An arginine in a loop of the target sits at the centre of this site, touched by both chains of the starting antibody Fv. The target is the NTP pyrophosphohydrolase MazG putative catalytic core domain-containing protein.

Target: MEIKELLNQGRLIWGREKLSLSQIIVRLGKVFGDICRYERNAAKDKKSHTETELKKELGNIIFSTIRFCDDLGFDPEDCMKEAIKCQKKFKK

Starting Fv: VH: QVQLKESGPGLVAPSQSLSITCTVSGFSLTSNAVHWVRQPPGKGLEWLGVIGIYGNTRYNSALMSRLSINRDNSKSQVFLKLNSLQTDDTAIYYCAREPKVILDLLDYWGQGTLVTVSA VL: DIQMTQSPASLSASVGETVTITCRASENINKFVAWYQHKQGKSPQLLVYNANTLAEGVPSRFSGSGSGTQFSLKINSLQPEDFGSYYCQHFLGLPLTFGGGTKLEIK

Predicted structure:
Amino acid sequence: MEIKELLNQGRLIWGREKLSLSQIIVRLGKVFGDICRYERNAAKDKKSHTETELKKELGNIIFSTIRFCDDLGFDPEDCMKEAIKCQKKFKK
Amino acid sequence: QVQLKESGPGLVAPSQSLSITCTVSGFSLTSNAVHWVRQPPGKGLEWLGVIGIYGNTRYNSALMSRLSINRDNSKSQVFLKLNSLQTDDTAIYYCAREPKVILDLLDYWGQGTLVTVSA
Amino acid sequence: DIQMTQSPASLSASVGETVTITCRASENINKFVAWYQHKQGKSPQLLVYNANTLAEGVPSRFSGSGSGTQFSLKINSLQPEDFGSYYCQHFLGLPLTFGGGTKLEIK
């Protein structure tokens, strides 16, 4: 699935209303909390600590961050290029 | 009172560059994105590009090699530049505001400026 | 890219009549369509957005409907000031694309 198609599906799900950066940060916190819950459940609930569940939580992080780039009016690929520049500075 | 007004050169020769200024009032360029749209004579409307509240730009892929959008927030001005003009670049050029709360909707438009590309 | 197909291309009607203009999207755009009125020599004016939400200051004789791929603009009790061109536009994402337009002429 290309980023363009992912954005189209997200827009059909969440609509076109703008979120503020503050609202986006709160929603990212929720998404991050979900993967924290996944890891916290490792010993307590084997049924919910599966490869499929981890893929879902990682997918939700990716989906949300790409959508939120779009909400702020940025091309997600441009954001990724900037991140790659940053990562190259810390390569050792 | 929200207003947008385009100011352009009127007549331009092929191979030259087009520069159009959109002067806005009643809102800040740091609060609202501004889009550019054109209408060639007898044809439909064509979206050209947008400049966002952070100065970030997106362009129509068919034109992106010749097109740039810039702004001066202190003068409340958005600038459209189109290089290597051809006769089919003849059109009425509009700037339009995107509201604060809805992405990619155009709630206020300028009245347009006609640019004719002719030898 | 999403294509917007608008019909009819032109329309003549009398004052007091009701007219309907239609627009079809090439793919699902949910409710994310806008309608504009454009009178010659004037700025385009937003009439309807989100398929059926009337823009501020627009007379209630205008109404929009539809979802998914099929959309309509209805003008009840047509007035002389309603002549001009009408365009639909999707705003699901970039690039923005417009219908071909409908020229409304008053008999």

Every structure and binding outcome here comes from computation, not experiment. Numbering runs sequentially along each chain. Antibody residues are labelled heavy or light, and unlabelled residues belong to the target. Each mutant is built on the current lead, initially the starting Fv, and compared with it.

## Mutant 1: heavy Asp104

Swapping heavy aspartate 104 to asparagine is predicted to be very harmful. The aspartate, in CDR-H3, forms a salt bridge with that central arginine, Arg16, and without it the model cannot place the antibody reliably. Asparagine is similar in size but neutral, so the lost charge is the likely cause.

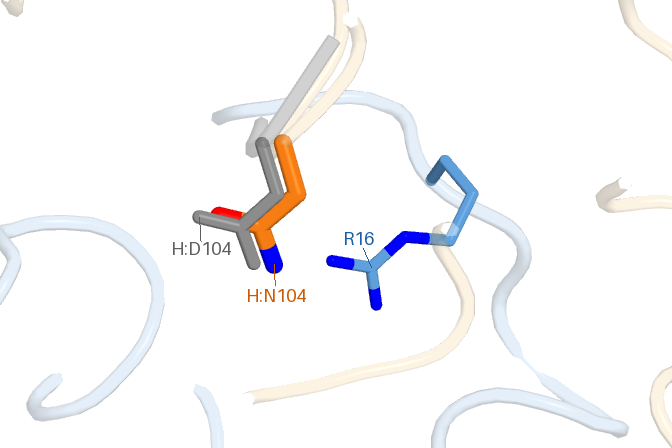
Heavy aspartate 104 to asparagine beside Arg16, with the old side chain gray, the new one orange and the target blue. Dashes in these pictures mark polar contacts in a single prediction; the discussion ignores those that don't recur across predictions.

## Mutant 2: heavy Asp104 and the light chain

This mutant takes heavy aspartate 104 to proline, light glutamate 27 to glutamine, light leucine 92 to asparagine and light leucine 94 to tyrosine. Predicted affinity decreases sharply, and no dependable complex emerges. Losing the Arg16 salt bridge could be enough, although the leucine that lay against Arg11 and Leu12 is gone too.

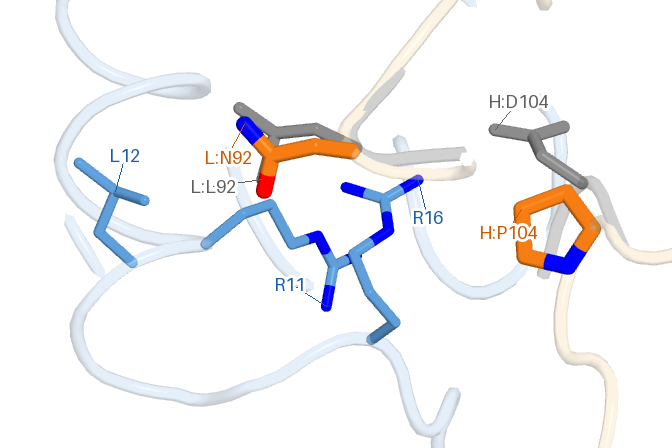
Light leucine 92 to asparagine and heavy aspartate 104 to proline, with Arg11, Leu12 and Arg16.

## Mutant 3: two swaps per chain

Heavy arginine 58 to lysine, heavy leucine 103 to phenylalanine, light isoleucine 29 to alanine and light phenylalanine 91 to leucine are together predicted to be harmless, with no real gain. Heavy Lys58 turns a packing contact with Asp75 into a salt bridge, and heavy Phe103 adds contact with Glu17. Light Leu91 keeps its backbone hydrogen bond to Arg16 but loses the packing there, while the backbone bond from light Leu92 moves from Arg16 to Arg11. Gains and losses may cancel, and the lead stays.

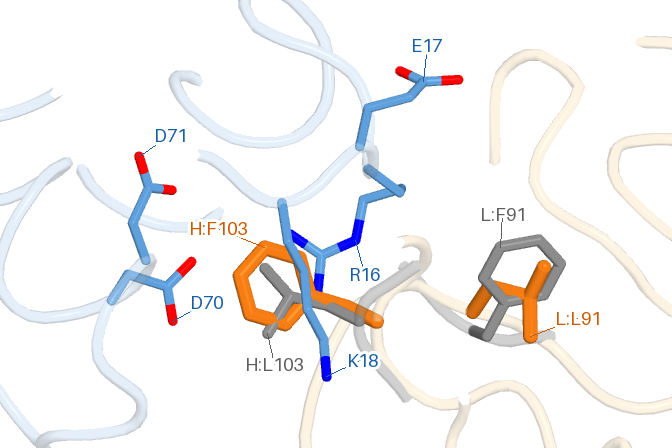
Heavy leucine 103 to phenylalanine and light phenylalanine 91 to leucine, with Arg16, Glu17, Lys18 and Asp71.

## Mutant 4: CDR-H2 and both third loops

With heavy tyrosine 54 to arginine, heavy proline 99 to serine, heavy valine 101 to threonine and light leucine 92 to tyrosine, predicted affinity decreases steeply. The structure is too uncertain to read new contacts from. The heavy tyrosine rested against Phe74, which a charged arginine may suit poorly, but no swap is isolated.

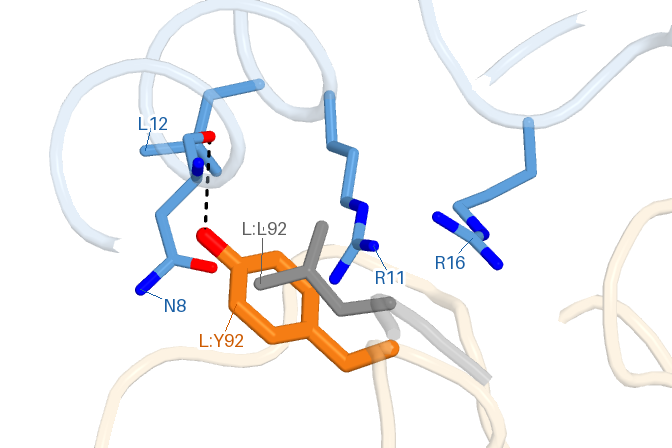
Light leucine 92 to tyrosine, with Asn8, Arg11, Leu12 and Arg16.

## Mutant 5: heavy Val101

Changing heavy valine 101 to phenylalanine leaves predicted affinity about level, so it is not kept. Both residues make the same backbone-to-backbone hydrogen bond with Lys18, which probably explains why the side chain matters little.

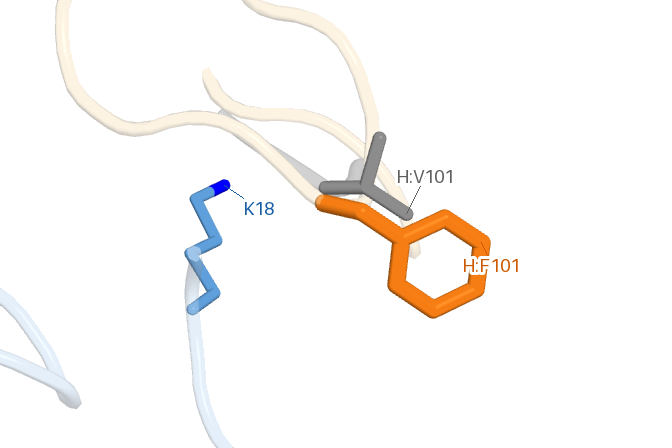
Heavy valine 101 to phenylalanine beside Lys18.

## Mutant 6: light Leu92

Light leucine 92 to phenylalanine is predicted to be helpful, and this becomes the current lead. The ring preserves the packing against Arg11 and Leu12 and also reaches Asn8, while the backbone still bonds to Arg16. The larger, flat side chain seems to cover more of this helix face.

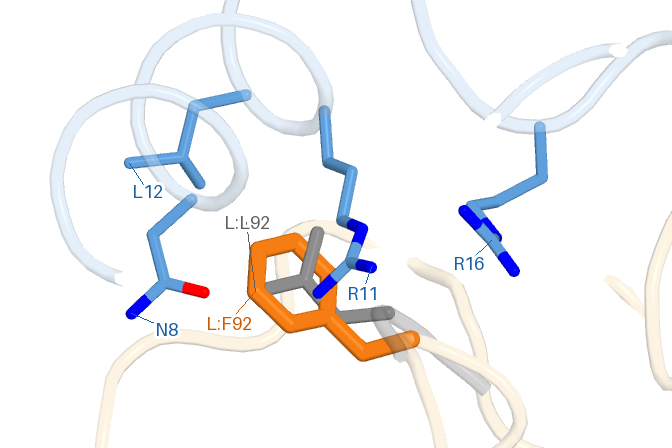
Light leucine 92 to phenylalanine, with Asn8, Arg11, Leu12 and Arg16.

## Mutant 7: moving acidic groups

Here the swaps are heavy glutamate 98 to methionine, heavy isoleucine 102 to serine, light glutamate 27 to proline and light glycine 93 to glutamate. The set is predicted to be very harmful and yields no trustworthy binding geometry. Methionine cannot replace the salt bridge from heavy Glu98 to Lys18. That is the obvious suspect, since the other positions only grazed the target, though adding proline or removing glycine can also reshape a loop.

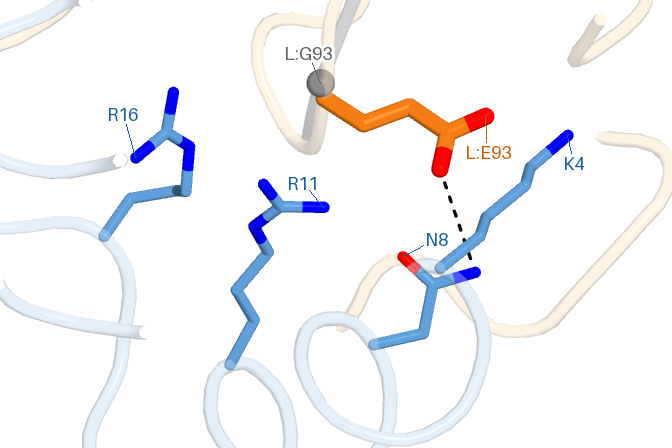
Light glycine 93 to glutamate, with Lys4, Asn8, Arg11 and Arg16.

## Mutant 8: heavy loops and light Phe32

Combining heavy tyrosine 54 to phenylalanine, heavy isoleucine 102 to leucine, heavy aspartate 104 to lysine and light phenylalanine 32 to serine brings a large decrease in predicted affinity. The new contacts are uncertain, but Arg16 plausibly suffers twice. Its acidic partner turns positive, and the light-chain ring that covered it and Gly15 disappears.

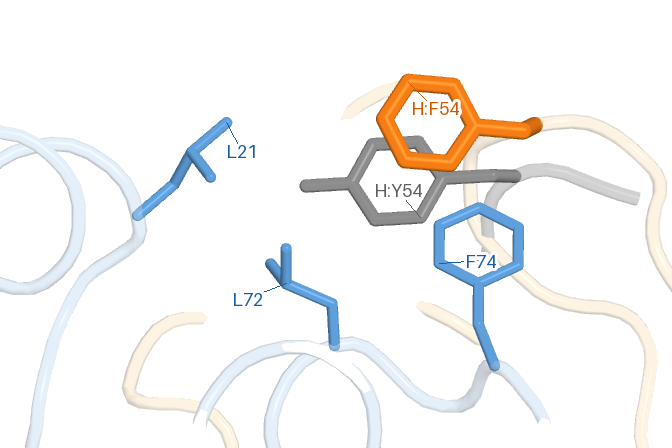
Heavy tyrosine 54 to phenylalanine, with Leu21, Leu72 and Phe74.

## Mutant 9: heavy Asn56 and three others

Heavy asparagine 56 to leucine comes with heavy lysine 100 to arginine, heavy isoleucine 102 to leucine and light phenylalanine 32 to serine. Predicted affinity decreases greatly. Heavy Leu56 still touches Phe74 but cannot hydrogen bond to the Gly73 backbone. Light Ser32 merely brushes Arg16, where the ring lay against both Gly15 and Arg16. These losses apparently outweigh new packing by heavy Leu102 against Arg16 and Glu17, and by light Asn28 against Leu12.

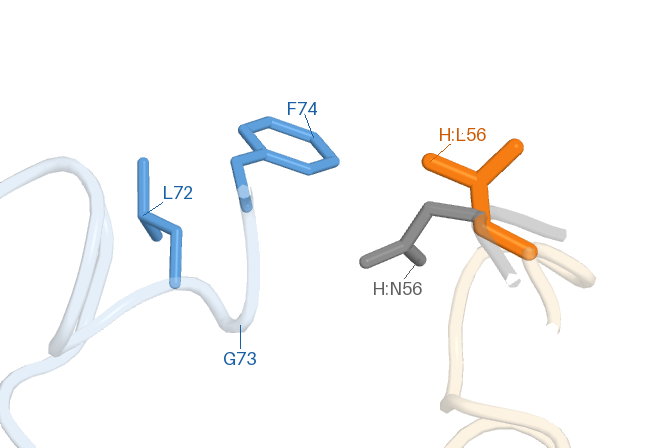
Heavy asparagine 56 to leucine, with Leu72, Gly73 and Phe74.

## Mutant 10: heavy Val101 again

Heavy valine 101 to lysine is predicted to be harmless but no better, so the current lead stands. The backbone bond to Lys18 survives. With valine, phenylalanine and lysine performing alike, this position looks tolerant of both bulk and positive charge.

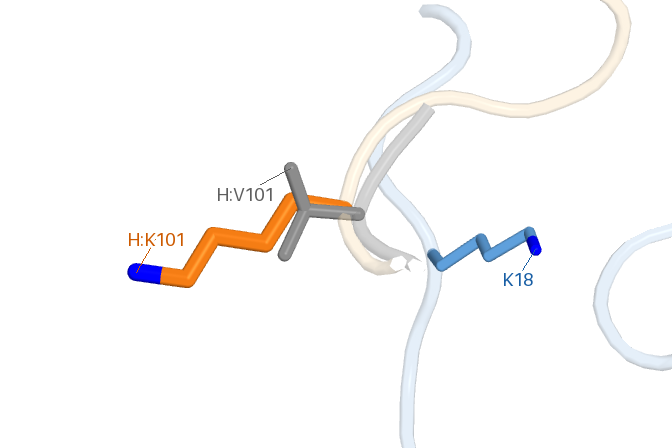
Heavy valine 101 to lysine beside Lys18.

## Mutant 11: four loops at once

Swapping heavy arginine 58 to lysine, heavy glutamate 98 to tyrosine, light asparagine 28 to tryptophan and light phenylalanine 91 to glutamine is predicted to be strongly harmful. The antibody finds no convincing placement. Heavy Lys58 was tolerated in mutant 3, so suspicion falls more on the other swaps, especially the removal of the acid paired with Lys18.

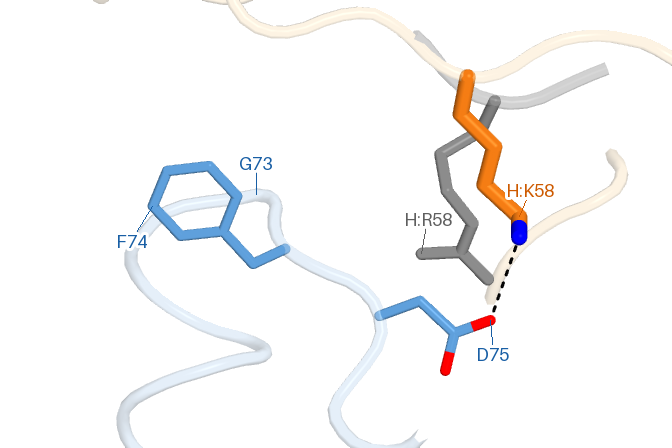
Heavy arginine 58 to lysine, with Gly73, Phe74 and Asp75.

## Mutant 12: charges in the third loops

The swaps are heavy glutamate 98 to arginine, heavy isoleucine 102 to leucine, heavy leucine 103 to aspartate and light phenylalanine 91 to lysine. Predicted affinity decreases drastically, leaving no reliable structure. Repulsion is a reasonable guess: positive side chains replace partners of Lys18 and Arg16, and an acid replaces the leucine next to Asp71.

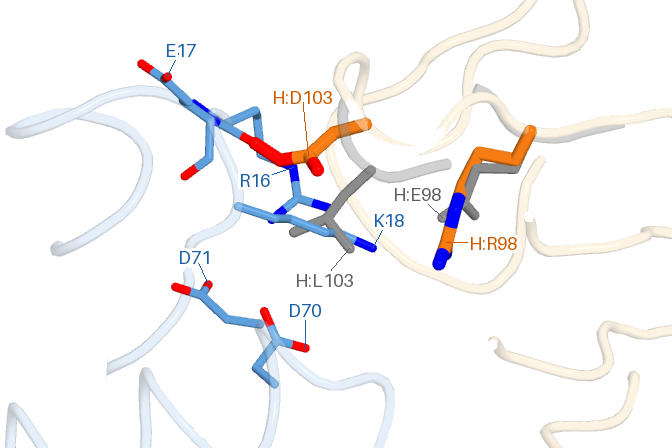
Heavy leucine 103 to aspartate and heavy glutamate 98 to arginine, with Arg16, Lys18, Asp70 and Asp71.

## Mutant 13: CDR-H3 and two light asparagines

With heavy valine 101 to lysine, heavy leucine 103 to glutamine, light asparagine 30 to aspartate and light asparagine 50 to tyrosine, predicted affinity increases. All four enter the current lead. Heavy Gln103 keeps the leucine's backbone bond to Arg16 and its packing against Arg16, Lys18 and Asp71, while its amide adds a hydrogen bond to the Asp70 backbone. Light Tyr50 now grazes Arg16 and Glu17, and heavy Tyr54 gains contact with Leu72. Contacts at heavy 101 and light 30 are unchanged. The glutamine is a plausible contributor, but it is never tested alone.

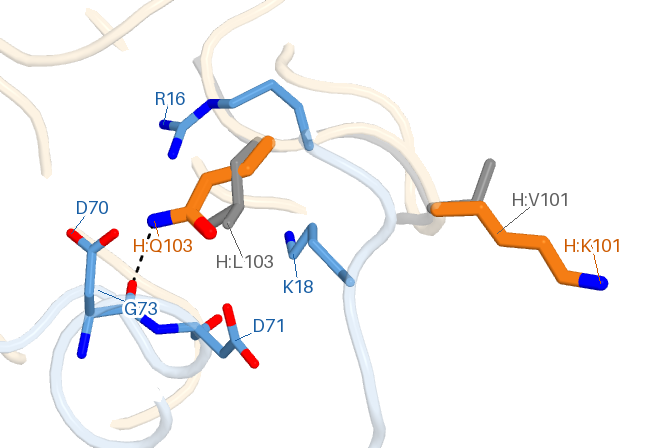
Heavy leucine 103 to glutamine and heavy valine 101 to lysine, with Arg16, Lys18, Asp70 and Asp71.

## Mutant 14: mostly the light chain

Heavy isoleucine 102 to threonine, light asparagine 28 to glutamine, light aspartate 30 to leucine and light phenylalanine 92 to tyrosine are jointly predicted to be very harmful. No clear binding mode remains. Of the old residues, only light Phe92 made substantial contact, so an added hydroxyl may fit poorly against the helix. Mutant 4 agrees, but both carry other swaps, and the contacts cannot settle it.

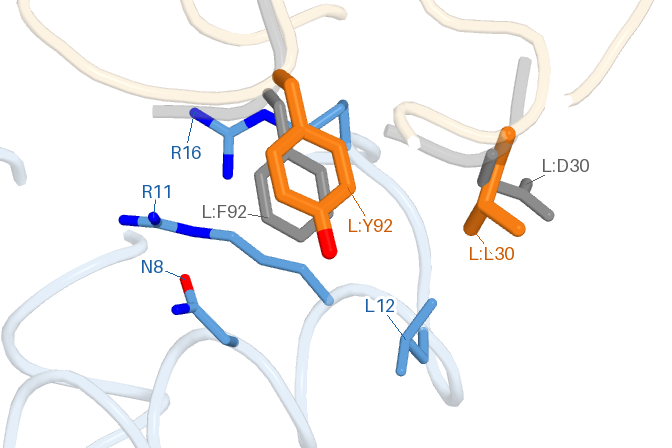
Light phenylalanine 92 to tyrosine and light aspartate 30 to leucine, with Asn8, Arg11, Leu12 and Arg16.

## Mutant 15: heavy Gly52 and three others

This mutant takes heavy glycine 52 to histidine, heavy proline 99 to asparagine, light glutamate 27 to glycine and light phenylalanine 91 to leucine. The combination is predicted to be helpful and is kept. Heavy His52 reaches Gly73, where glycine had no steady contact, and heavy Asn99 makes a backbone hydrogen bond to Lys18, which the lead's proline only skimmed. Light Gly27 gives up a faint contact with Asn8, while light Asp1 gains a salt bridge to Lys4.

As in mutant 3, light Leu91 loses packing against Arg16, and the backbone bond from light 92 shifts to Arg11. Heavy Tyr54 also leaves Leu72. The new contacts presumably outweigh these losses, though no single swap can take the credit.

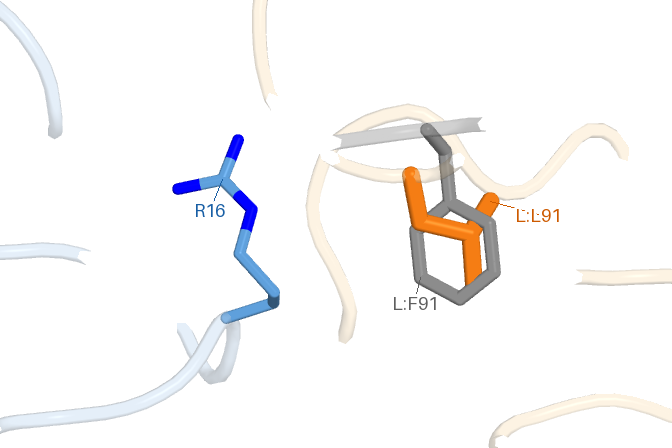
Light phenylalanine 91 to leucine beside Arg16.

## What this target wants

Mutant 15 is the best design overall, carrying its own swaps and those of mutants 6 and 13. Its predicted affinity is far above that of the start, and its interface is modelled with moderate confidence.

Final Fv: VH: QVQLKESGPGLVAPSQSLSITCTVSGFSLTSNAVHWVRQPPGKGLEWLGVIHIYGNTRYNSALMSRLSINRDNSKSQVFLKLNSLQTDDTAIYYCARENKKIQDLLDYWGQGTLVTVSA VL: DIQMTQSPASLSASVGETVTITCRASGNIDKFVAWYQHKQGKSPQLLVYYANTLAEGVPSRFSGSGSGTQFSLKINSLQPEDFGSYYCQHLFGLPLTFGGGTKLEIK

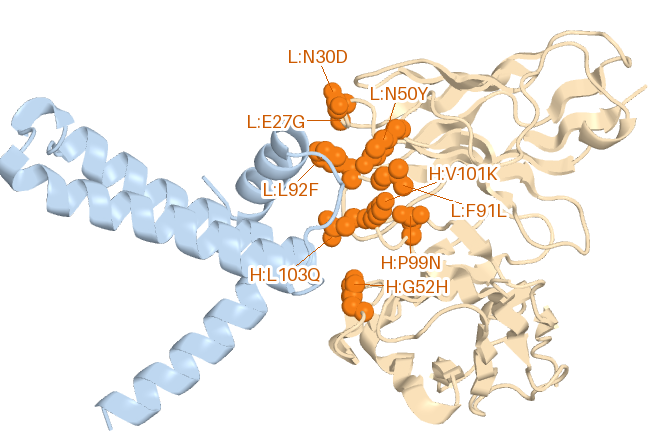
The final complex, with the target pale blue, the antibody pale orange and side chains that differ from the start as orange spheres.

The predictions favor acids facing the target's basic loop: heavy Asp104 for Arg16, supported by a single swap, and heavy Glu98 for Lys18, inferred from combinations. They favor phenylalanine over leucine at light 92, against Asn8, Arg11 and Leu12, and probably a ring at light 32 over Gly15 and Arg16. Less directly, they support polar side chains that meet the backbone from Asp70 to Gly73, with heavy Gln103 and heavy Asn56 forming hydrogen bonds and heavy His52 packing alongside.

Heavy 101 works through its backbone and accepts varied side chains, and light 91 can be phenylalanine or leucine. The predictions argue against neutralizing or reversing either acid. With less certainty, they also disfavor serine at light 32, tyrosine at light 92 and an acid at heavy 103.